A tryptophan on one of the target's helices lay near the middle of this site, between a patch of small helical residues and a run of strands. The target was a NIPSNAP family protein from an Oscillospiraceae bacterium, and the binder was a nanobody.

Target sequence: MMYEVRIYRAKEGKFDKICNRFSDGTLRIFEKLNIEVTDFWIDKNKGVLVYVCKFDDIADQAKKWGLFSGDPEWKDLKMKSEENGPLLESIESFNMERAPFFNSK

Starting nanobody: QVQLQESGGGLVQAGGSLRLSCAASGTTLRILPMGWYRQAPGKEREFVATISRKREAYYADSVKGRFTISRDNAKNTVYLQMNSLKPEDTAVYYCAVMVDLSGSTDEDTVYWGQGTQVTVSS

In silico complex, binder last:
Amino acid sequence: MMYEVRIYRAKEGKFDKICNRFSDGTLRIFEKLNIEVTDFWIDKNKGVLVYVCKFDDIADQAKKWGLFSGDPEWKDLKMKSEENGPLLESIESFNMERAPFFNSK
Amino acid sequence: QVQLQESGGGLVQAGGSLRLSCAASGTTLRILPMGWYRQAPGKEREFVATISRKREAYYADSVKGRFTISRDNAKNTVYLQMNSLKPEDTAVYYCAVMVDLSGSTDEDTVYWGQGTQVTVSS
């Protein structure tokens, strides 16, 4: 069992559009493809969002991101959301495991 | 920018074999999983096989035991050995690679090849 943390930093003025893309479609597409999101956090003052996906292993992660990247619904959603330019300044990703020194709820 | 070169597709009789290859170039980024997907006319693109950088392979049930995925990390090349081919395996086969996302400005870290046609006649 493994987790992936993704950190999105929005371009100036684009944070609400990123959030709306998630709420209007991306999270439903994740559900369609069995991409489980365990946590989702935002800092709207700094234009940052962070979310955590759960995968069985590295192979499951690769399979599901491949299906997501090739999904026609995602391609349409991304294209529409970026009609007025790119939304992201940067992304970081980390493959992680639960810390043995902390009990999550 | 990652560039993918696929080769090895073609026409083959049922029961035959083909070997696909896909070389990734044009990046200093680490290439993590590499894999194959396929799409038959009028159908959704489906997963075929993936192989991790540590060479751990994973297959769709429909090809398990007939297809073998492998990779050469020094050449950033992935291979798909397809044995005991059936007419149902007829599709465009797409190579896909996932690169390390860190420092990217685009959440699409999976890059796709242009596809190679595999046709299995009865």

All structures and effects on binding came from prediction, and none was measured. Numbering is sequential along each chain, not by an antibody scheme. Every change was made to the nanobody, on the best design so far, called the template.

## Thr109 to Asn

Thr109, in CDR3, only grazed the target's Arg6. The Asn variant was predicted to bind better and became the template. Asn109 also just brushed Arg6, so the contacts left the gain unexplained.

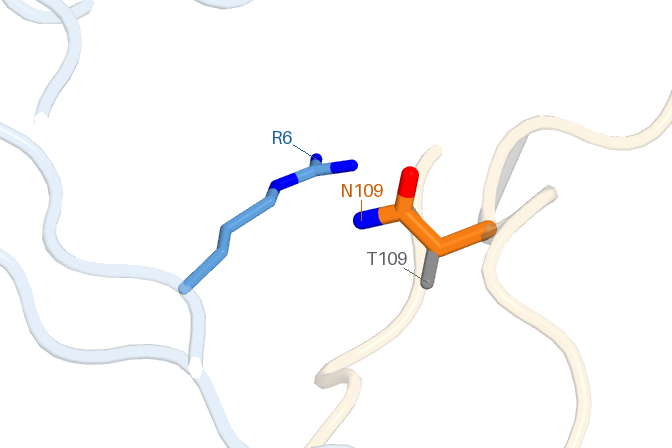
Thr109 to Asn beside Arg6, with the old side chain gray, the new one orange and target residues blue. In every panel, a dashed line is a polar contact in that particular model; the description keeps to bonds found in a majority of the models.

## Asp108 to Tyr

Asp108, in CDR3, hydrogen-bonded to the target's Trp74 and formed a salt bridge with Lys78. With Tyr in place, predicted binding was far weaker. The complex could not be modelled reliably, though lost charge pairing and added bulk were plausible causes.

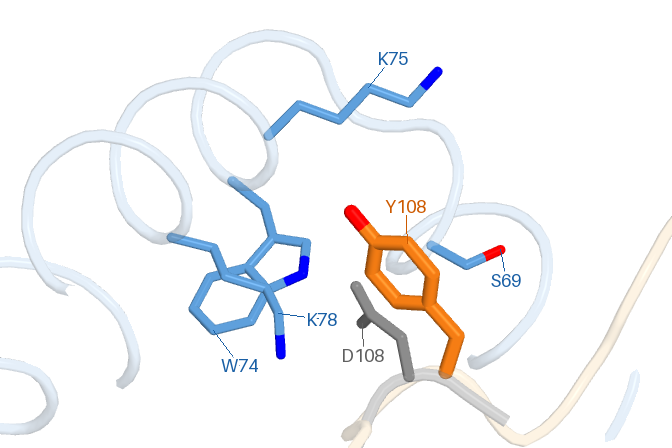
Asp108 to Tyr, with target Ser69, Trp74 and Lys78.

## Thr50 to Phe, Glu107 to Tyr

Thr50, in CDR2, rested on the target's Ala59. Glu107, in CDR3, lay against target Tyr8, Trp74 and Leu88 and paired with Arg21. This variant was a weaker predicted binder than the template. Phe50 added contact with target Ala62, while Tyr107 kept the packing but lost the salt bridge, which may have mattered more.

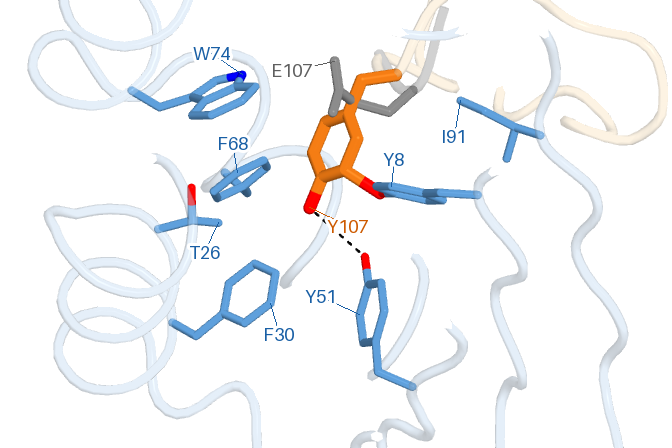
Glu107 to Tyr, with target residues including Tyr8 and Trp74.

## Asn109 to Ser, Val110 to Phe

Asn109 skimmed the target's Arg6, and Val110 sat against target Trp65, Gly66 and Ser69. Once both changes were introduced, modelled binding weakened. Ser109 hydrogen-bonded to Arg6 and Phe110 also reached target Ala62, so added contacts were not enough. The ring may have been too large for this shallow surface.

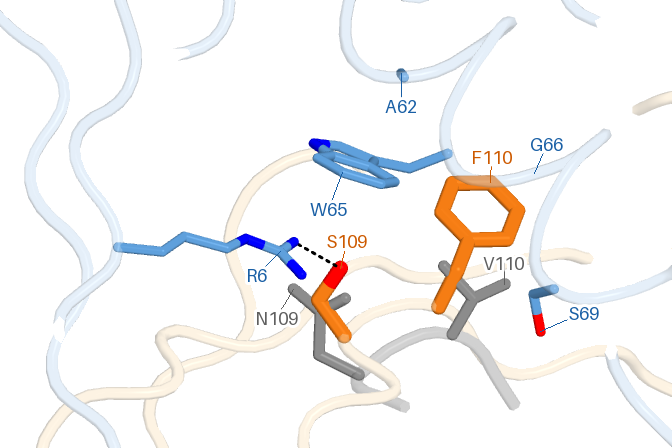
Val110 to Phe and Asn109 to Ser, with target Arg6, Ala62, Trp65, Gly66 and Ser69.

## Pro33 to Ala, Gly103 to Val

Pro33, in CDR1, pressed on the target's Ala62, and Gly103, in CDR3, bonded backbone to backbone with target Ile91. Against the template, predicted binding was far stronger, and both changes were kept. Ala33 made only light contact, and Val103 traded the backbone bond for packing against target Glu92. The nanobody's Thr50 now hydrogen-bonded to the target's Ala59 backbone and met Ala62 and Lys63, perhaps because removing the proline let the helix settle differently.

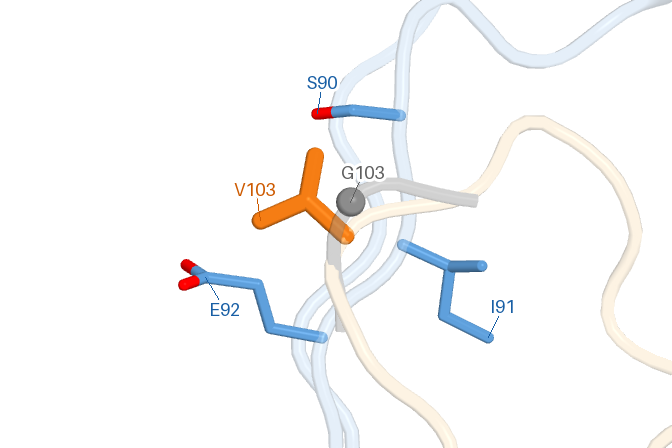
Gly103 to Val, with target Ser90, Ile91 and Glu92.

## Val103 to Gly, Ser104 to Met

Val103 leaned on the target's Glu92, and Ser104 shared a backbone hydrogen bond with target Ile91. The computed verdict on this variant was no real difference, and the template stayed. Both new residues bonded to Ile91 through the backbone, which needs no particular side chain. This hinted that Ala33 had driven the earlier gain, though Met104 could have masked a loss.

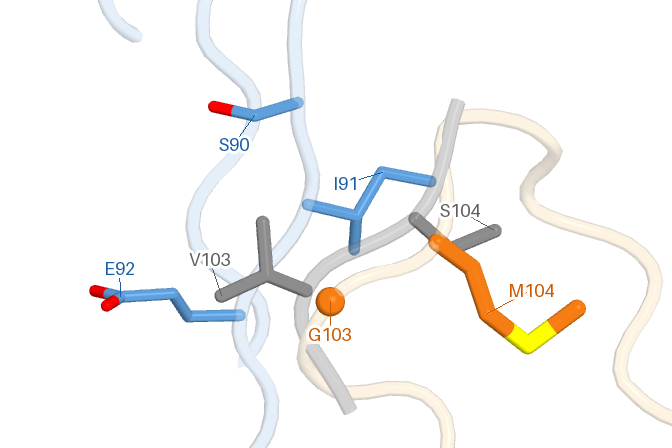
Ser104 to Met and Val103 to Gly, with target Ser90, Ile91 and Glu92.

## Leu32 to Gln, Leu101 to Glu

Leu32, in CDR1, lightly touched the target's Ile58 and Asn95, while Leu101, in CDR3, lay on target Ser93. With these changes in place, binding was predicted to be weaker. Gln32 settled against Ile58, but Glu101 found no lasting partner. The nanobody's Glu107 and Asn109 lost hydrogen bonds to target Tyr8 and Arg6, respectively, suggesting a disturbed loop.

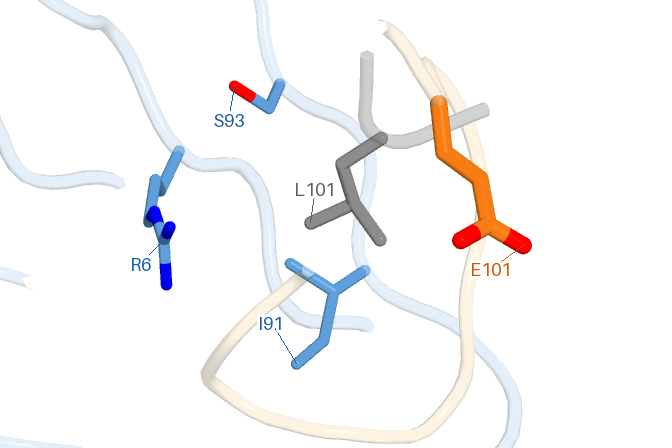
Leu101 to Glu, with target Arg6, Ile91 and Ser93.

## Ser102 to Leu, Val110 to Asp

Ser102, in CDR3, grazed the target's Ile91 and Glu92, and Val110 covered target Trp65, Gly66 and Ser69. The variant was a far weaker predicted binder. Leu102 gained a backbone bond to target Ser93 and contact with Phe94. Asp110 hydrogen-bonded to Ser69 but gave up the packing, and the nanobody's Met98 left Trp65. A charge on this largely nonpolar patch was the likelier cause.

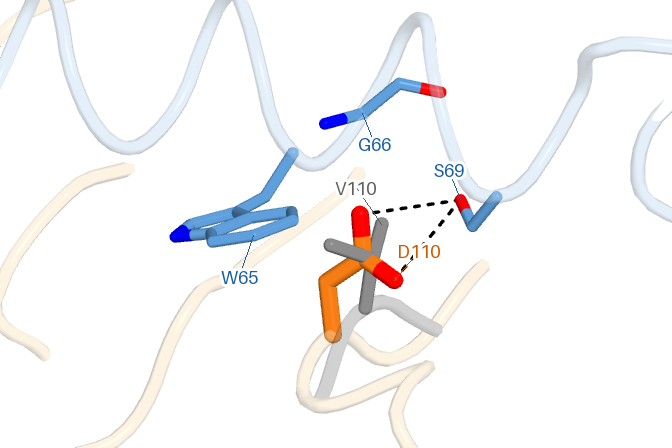
Val110 to Asp, with target Trp65, Gly66 and Ser69.

## Leu32 to Arg, Glu56 to Tyr

Leu32 brushed the target's Ile58 and Asn95, and Glu56, in CDR2, lay against the like-charged target Asp57. Once the pair was introduced, the nanobody became a weaker binder in the model. Arg32 met Ile58 and hydrogen-bonded to Asn95, while Tyr56 hardly reached the target. The nanobody's Tyr58 lost its hold on target Asp56, Asp57 and Ala59, possibly outweighing any relief of charge repulsion.

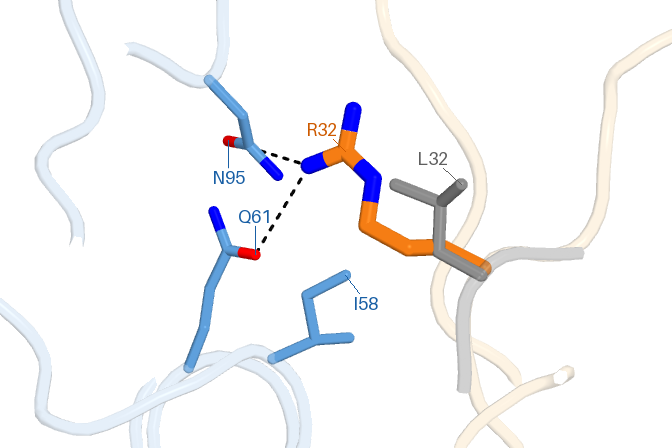
Leu32 to Arg, with target Ile58, Gln61 and Asn95.

## Asn109 to Tyr

In the current template, Asn109 hydrogen-bonded to the target's Arg6. Tyr against the template came out weaker in predicted binding. The ring lay on target Ser93, apparently displacing the nanobody's Leu101, and the Arg6 bond disappeared. A compact residue seemed to fit better here.

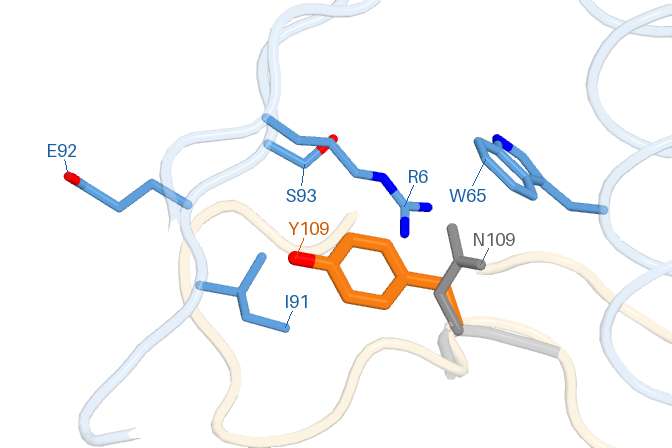
Asn109 to Tyr, with target residues including Arg6 and Ser93.

## Ser52 to Thr, Met98 to Gln

Ser52, in CDR2, touched the target's Ile58, and Met98, in CDR3, spanned target Gln61, Ala62 and Trp65. The computed verdict was detrimental. Thr52 added target Ala59, but Gln98 kept only Ala62, and the nanobody's Thr50 lost its hydrogen bond. A polar amide probably covered the tryptophan less well than methionine had.

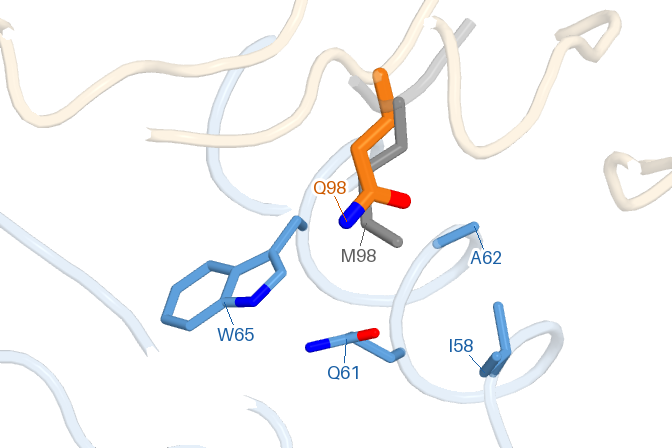
Met98 to Gln, with target Ile58, Gln61, Ala62 and Trp65.

## Ala57 to Ile, Met98 to Leu

Ala57, in CDR2, skimmed the target's Ala59, and Met98 lay across target Gln61, Ala62 and Trp65. With both changes in place, predicted binding was stronger, and this variant became the template. Ile57 and Leu98 kept their predecessors' contacts. The less flexible leucine may have helped, but neither change was tested alone.

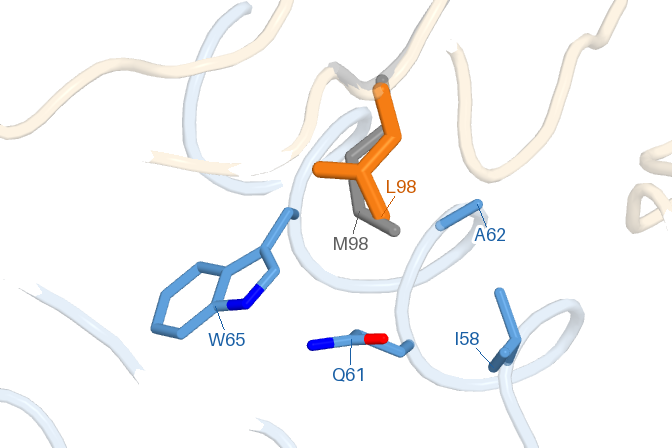
Met98 to Leu, with target Ile58, Gln61, Ala62 and Trp65.

## Leu98 to Ile

Leu98 contacted the target's Gln61, Ala62 and Trp65. The Ile variant was predicted to be a weaker binder. Ile98 reached only Ala62, and the nanobody's Asn109 lost its bond to target Arg6. Since the isomers are similarly hydrophobic, branching next to the backbone probably gave the wrong shape.

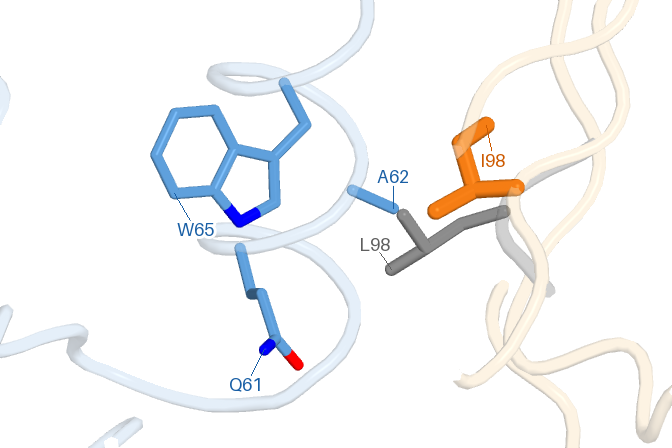
Leu98 to Ile, with target Gln61, Ala62 and Trp65.

## Ala33 to Pro, Ser104 to Gly

Ala33 just touched the target's Ile58 and Ala62, and Ser104 bonded to the backbone of target Ile91. Once these changes were introduced, predicted binding became far weaker. Pro33 pressed against Ile58 and Ala62, and Gly104 kept the backbone bond, so no lost contact explained the drop. It fitted the earlier hint against proline, though glycine could also have loosened CDR3.

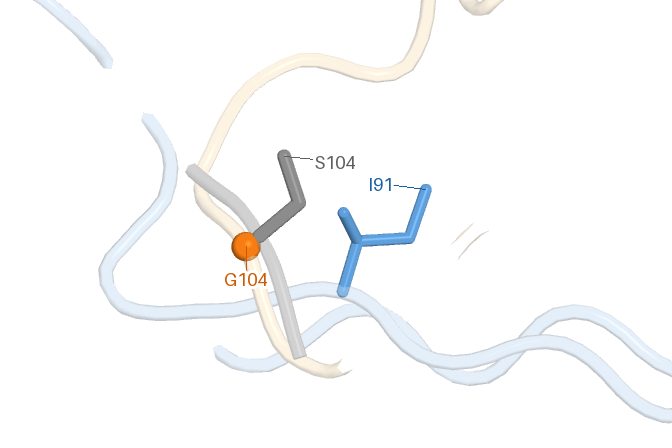
Ser104 to Gly, with target Ile91.

## Val103 to Ile

Val103 rested against the target's Glu92. Ile and the template were about equivalent in predicted binding, so Val stayed. Ile103 also reached target Ser90, but extra contact along this probably exposed strand seemed to add little.

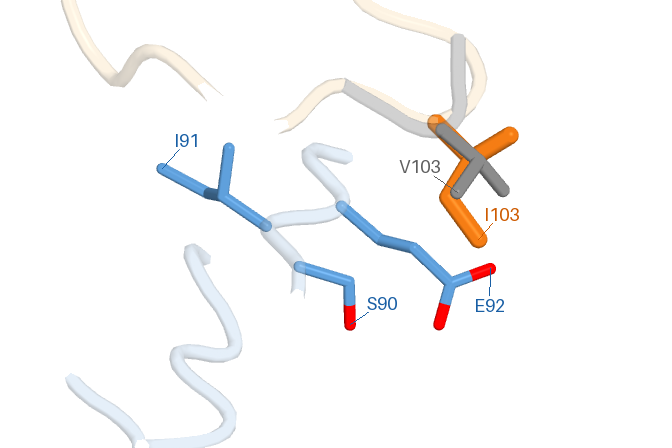
Val103 to Ile, with target Ser90, Ile91 and Glu92.

## Leu32 to Tyr

Leu32 made glancing contact with the target's Ile58 and Asn95. The computed verdict on Tyr was unfavorable. Tyr32 touched the same residues just as lightly, offering no explanation. Every replacement here had fared worse, so leucine may have supported the nanobody's own loop.

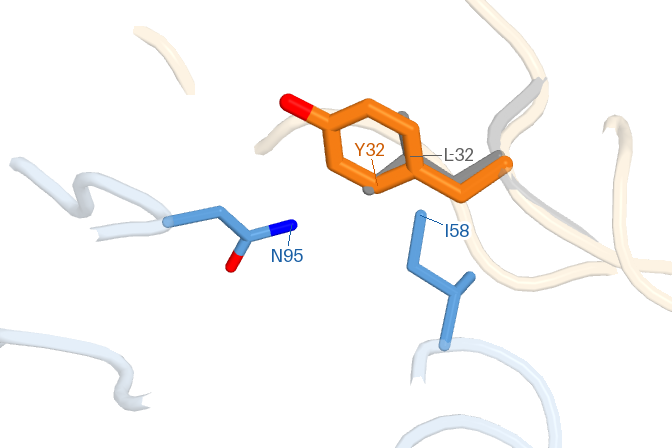
Leu32 to Tyr, with target Ile58 and Asn95.

## Leu101 to Arg

Leu101 lay against the target's Ile91 and Ser93. With Arg in place, predicted binding was about the same, and the template was retained. Arg101 only grazed Ser93, and the nanobody's Leu98 left target Trp65. The nanobody's Ser102 gained a backbone bond to Ser93 and its Glu107 met Ile91, which perhaps compensated.

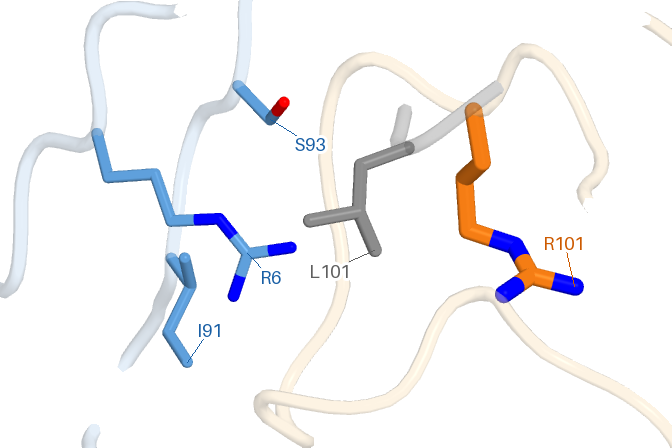
Leu101 to Arg, with target Arg6, Ile91 and Ser93.

## The resulting design

The best design carried Pro33 to Ala, Ala57 to Ile, Met98 to Leu, Gly103 to Val and Thr109 to Asn. It was predicted to bind far better than the starting nanobody, with a confidently modelled interface.

Final sequence: QVQLQESGGGLVQAGGSLRLSCAASGTTLRILAMGWYRQAPGKEREFVATISRKREIYYADSVKGRFTISRDNAKNTVYLQMNSLKPEDTAVYYCAVLVDLSVSTDEDNVYWGQGTQVTVSS

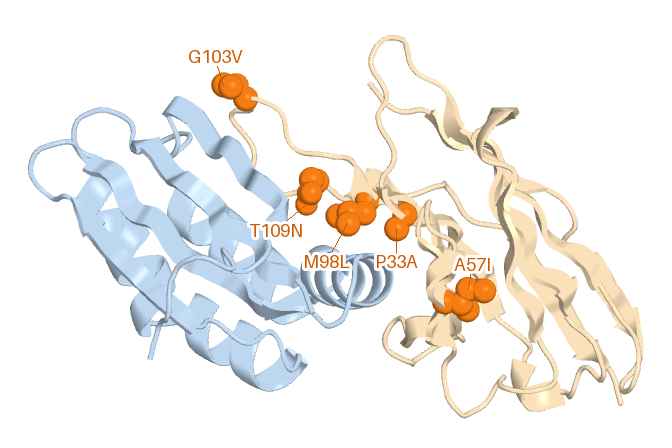
The whole final complex, with the target pale blue, the nanobody pale orange and the changed side chains as orange spheres.

## What this target wants

Against the target helix bearing Ala62, Trp65 and Gly66, the predictions favored modest nonpolar side chains: Leu at nanobody position 98, Val at 110 and probably Ala at 33. The nanobody's Thr50 and Tyr58 added hydrogen bonds near the start of that helix. Its framework residues Tyr37, Phe47 and Trp112 also held the helix but were never varied.

Near the target's Trp74, Arg21 and Lys78, the predictions favored keeping the acidic run of nanobody Asp106, Glu107 and Asp108, although only Asp108 was tested alone. Asn109 suited the space by target Arg6. Along the target's Ile91 strand, nanobody position 104 bonded through its backbone, while 103 accepted Val or Ile and 101 accepted Leu or Arg.

The predictions argued against Tyr at nanobody positions 32, 108 and 109, and Ile at 98. Paired changes also cast doubt on Pro33, Gln98, Glu101, Gly104, Tyr107, and Phe or Asp at 110. Extra contacts alone were a poor guide to predicted binding.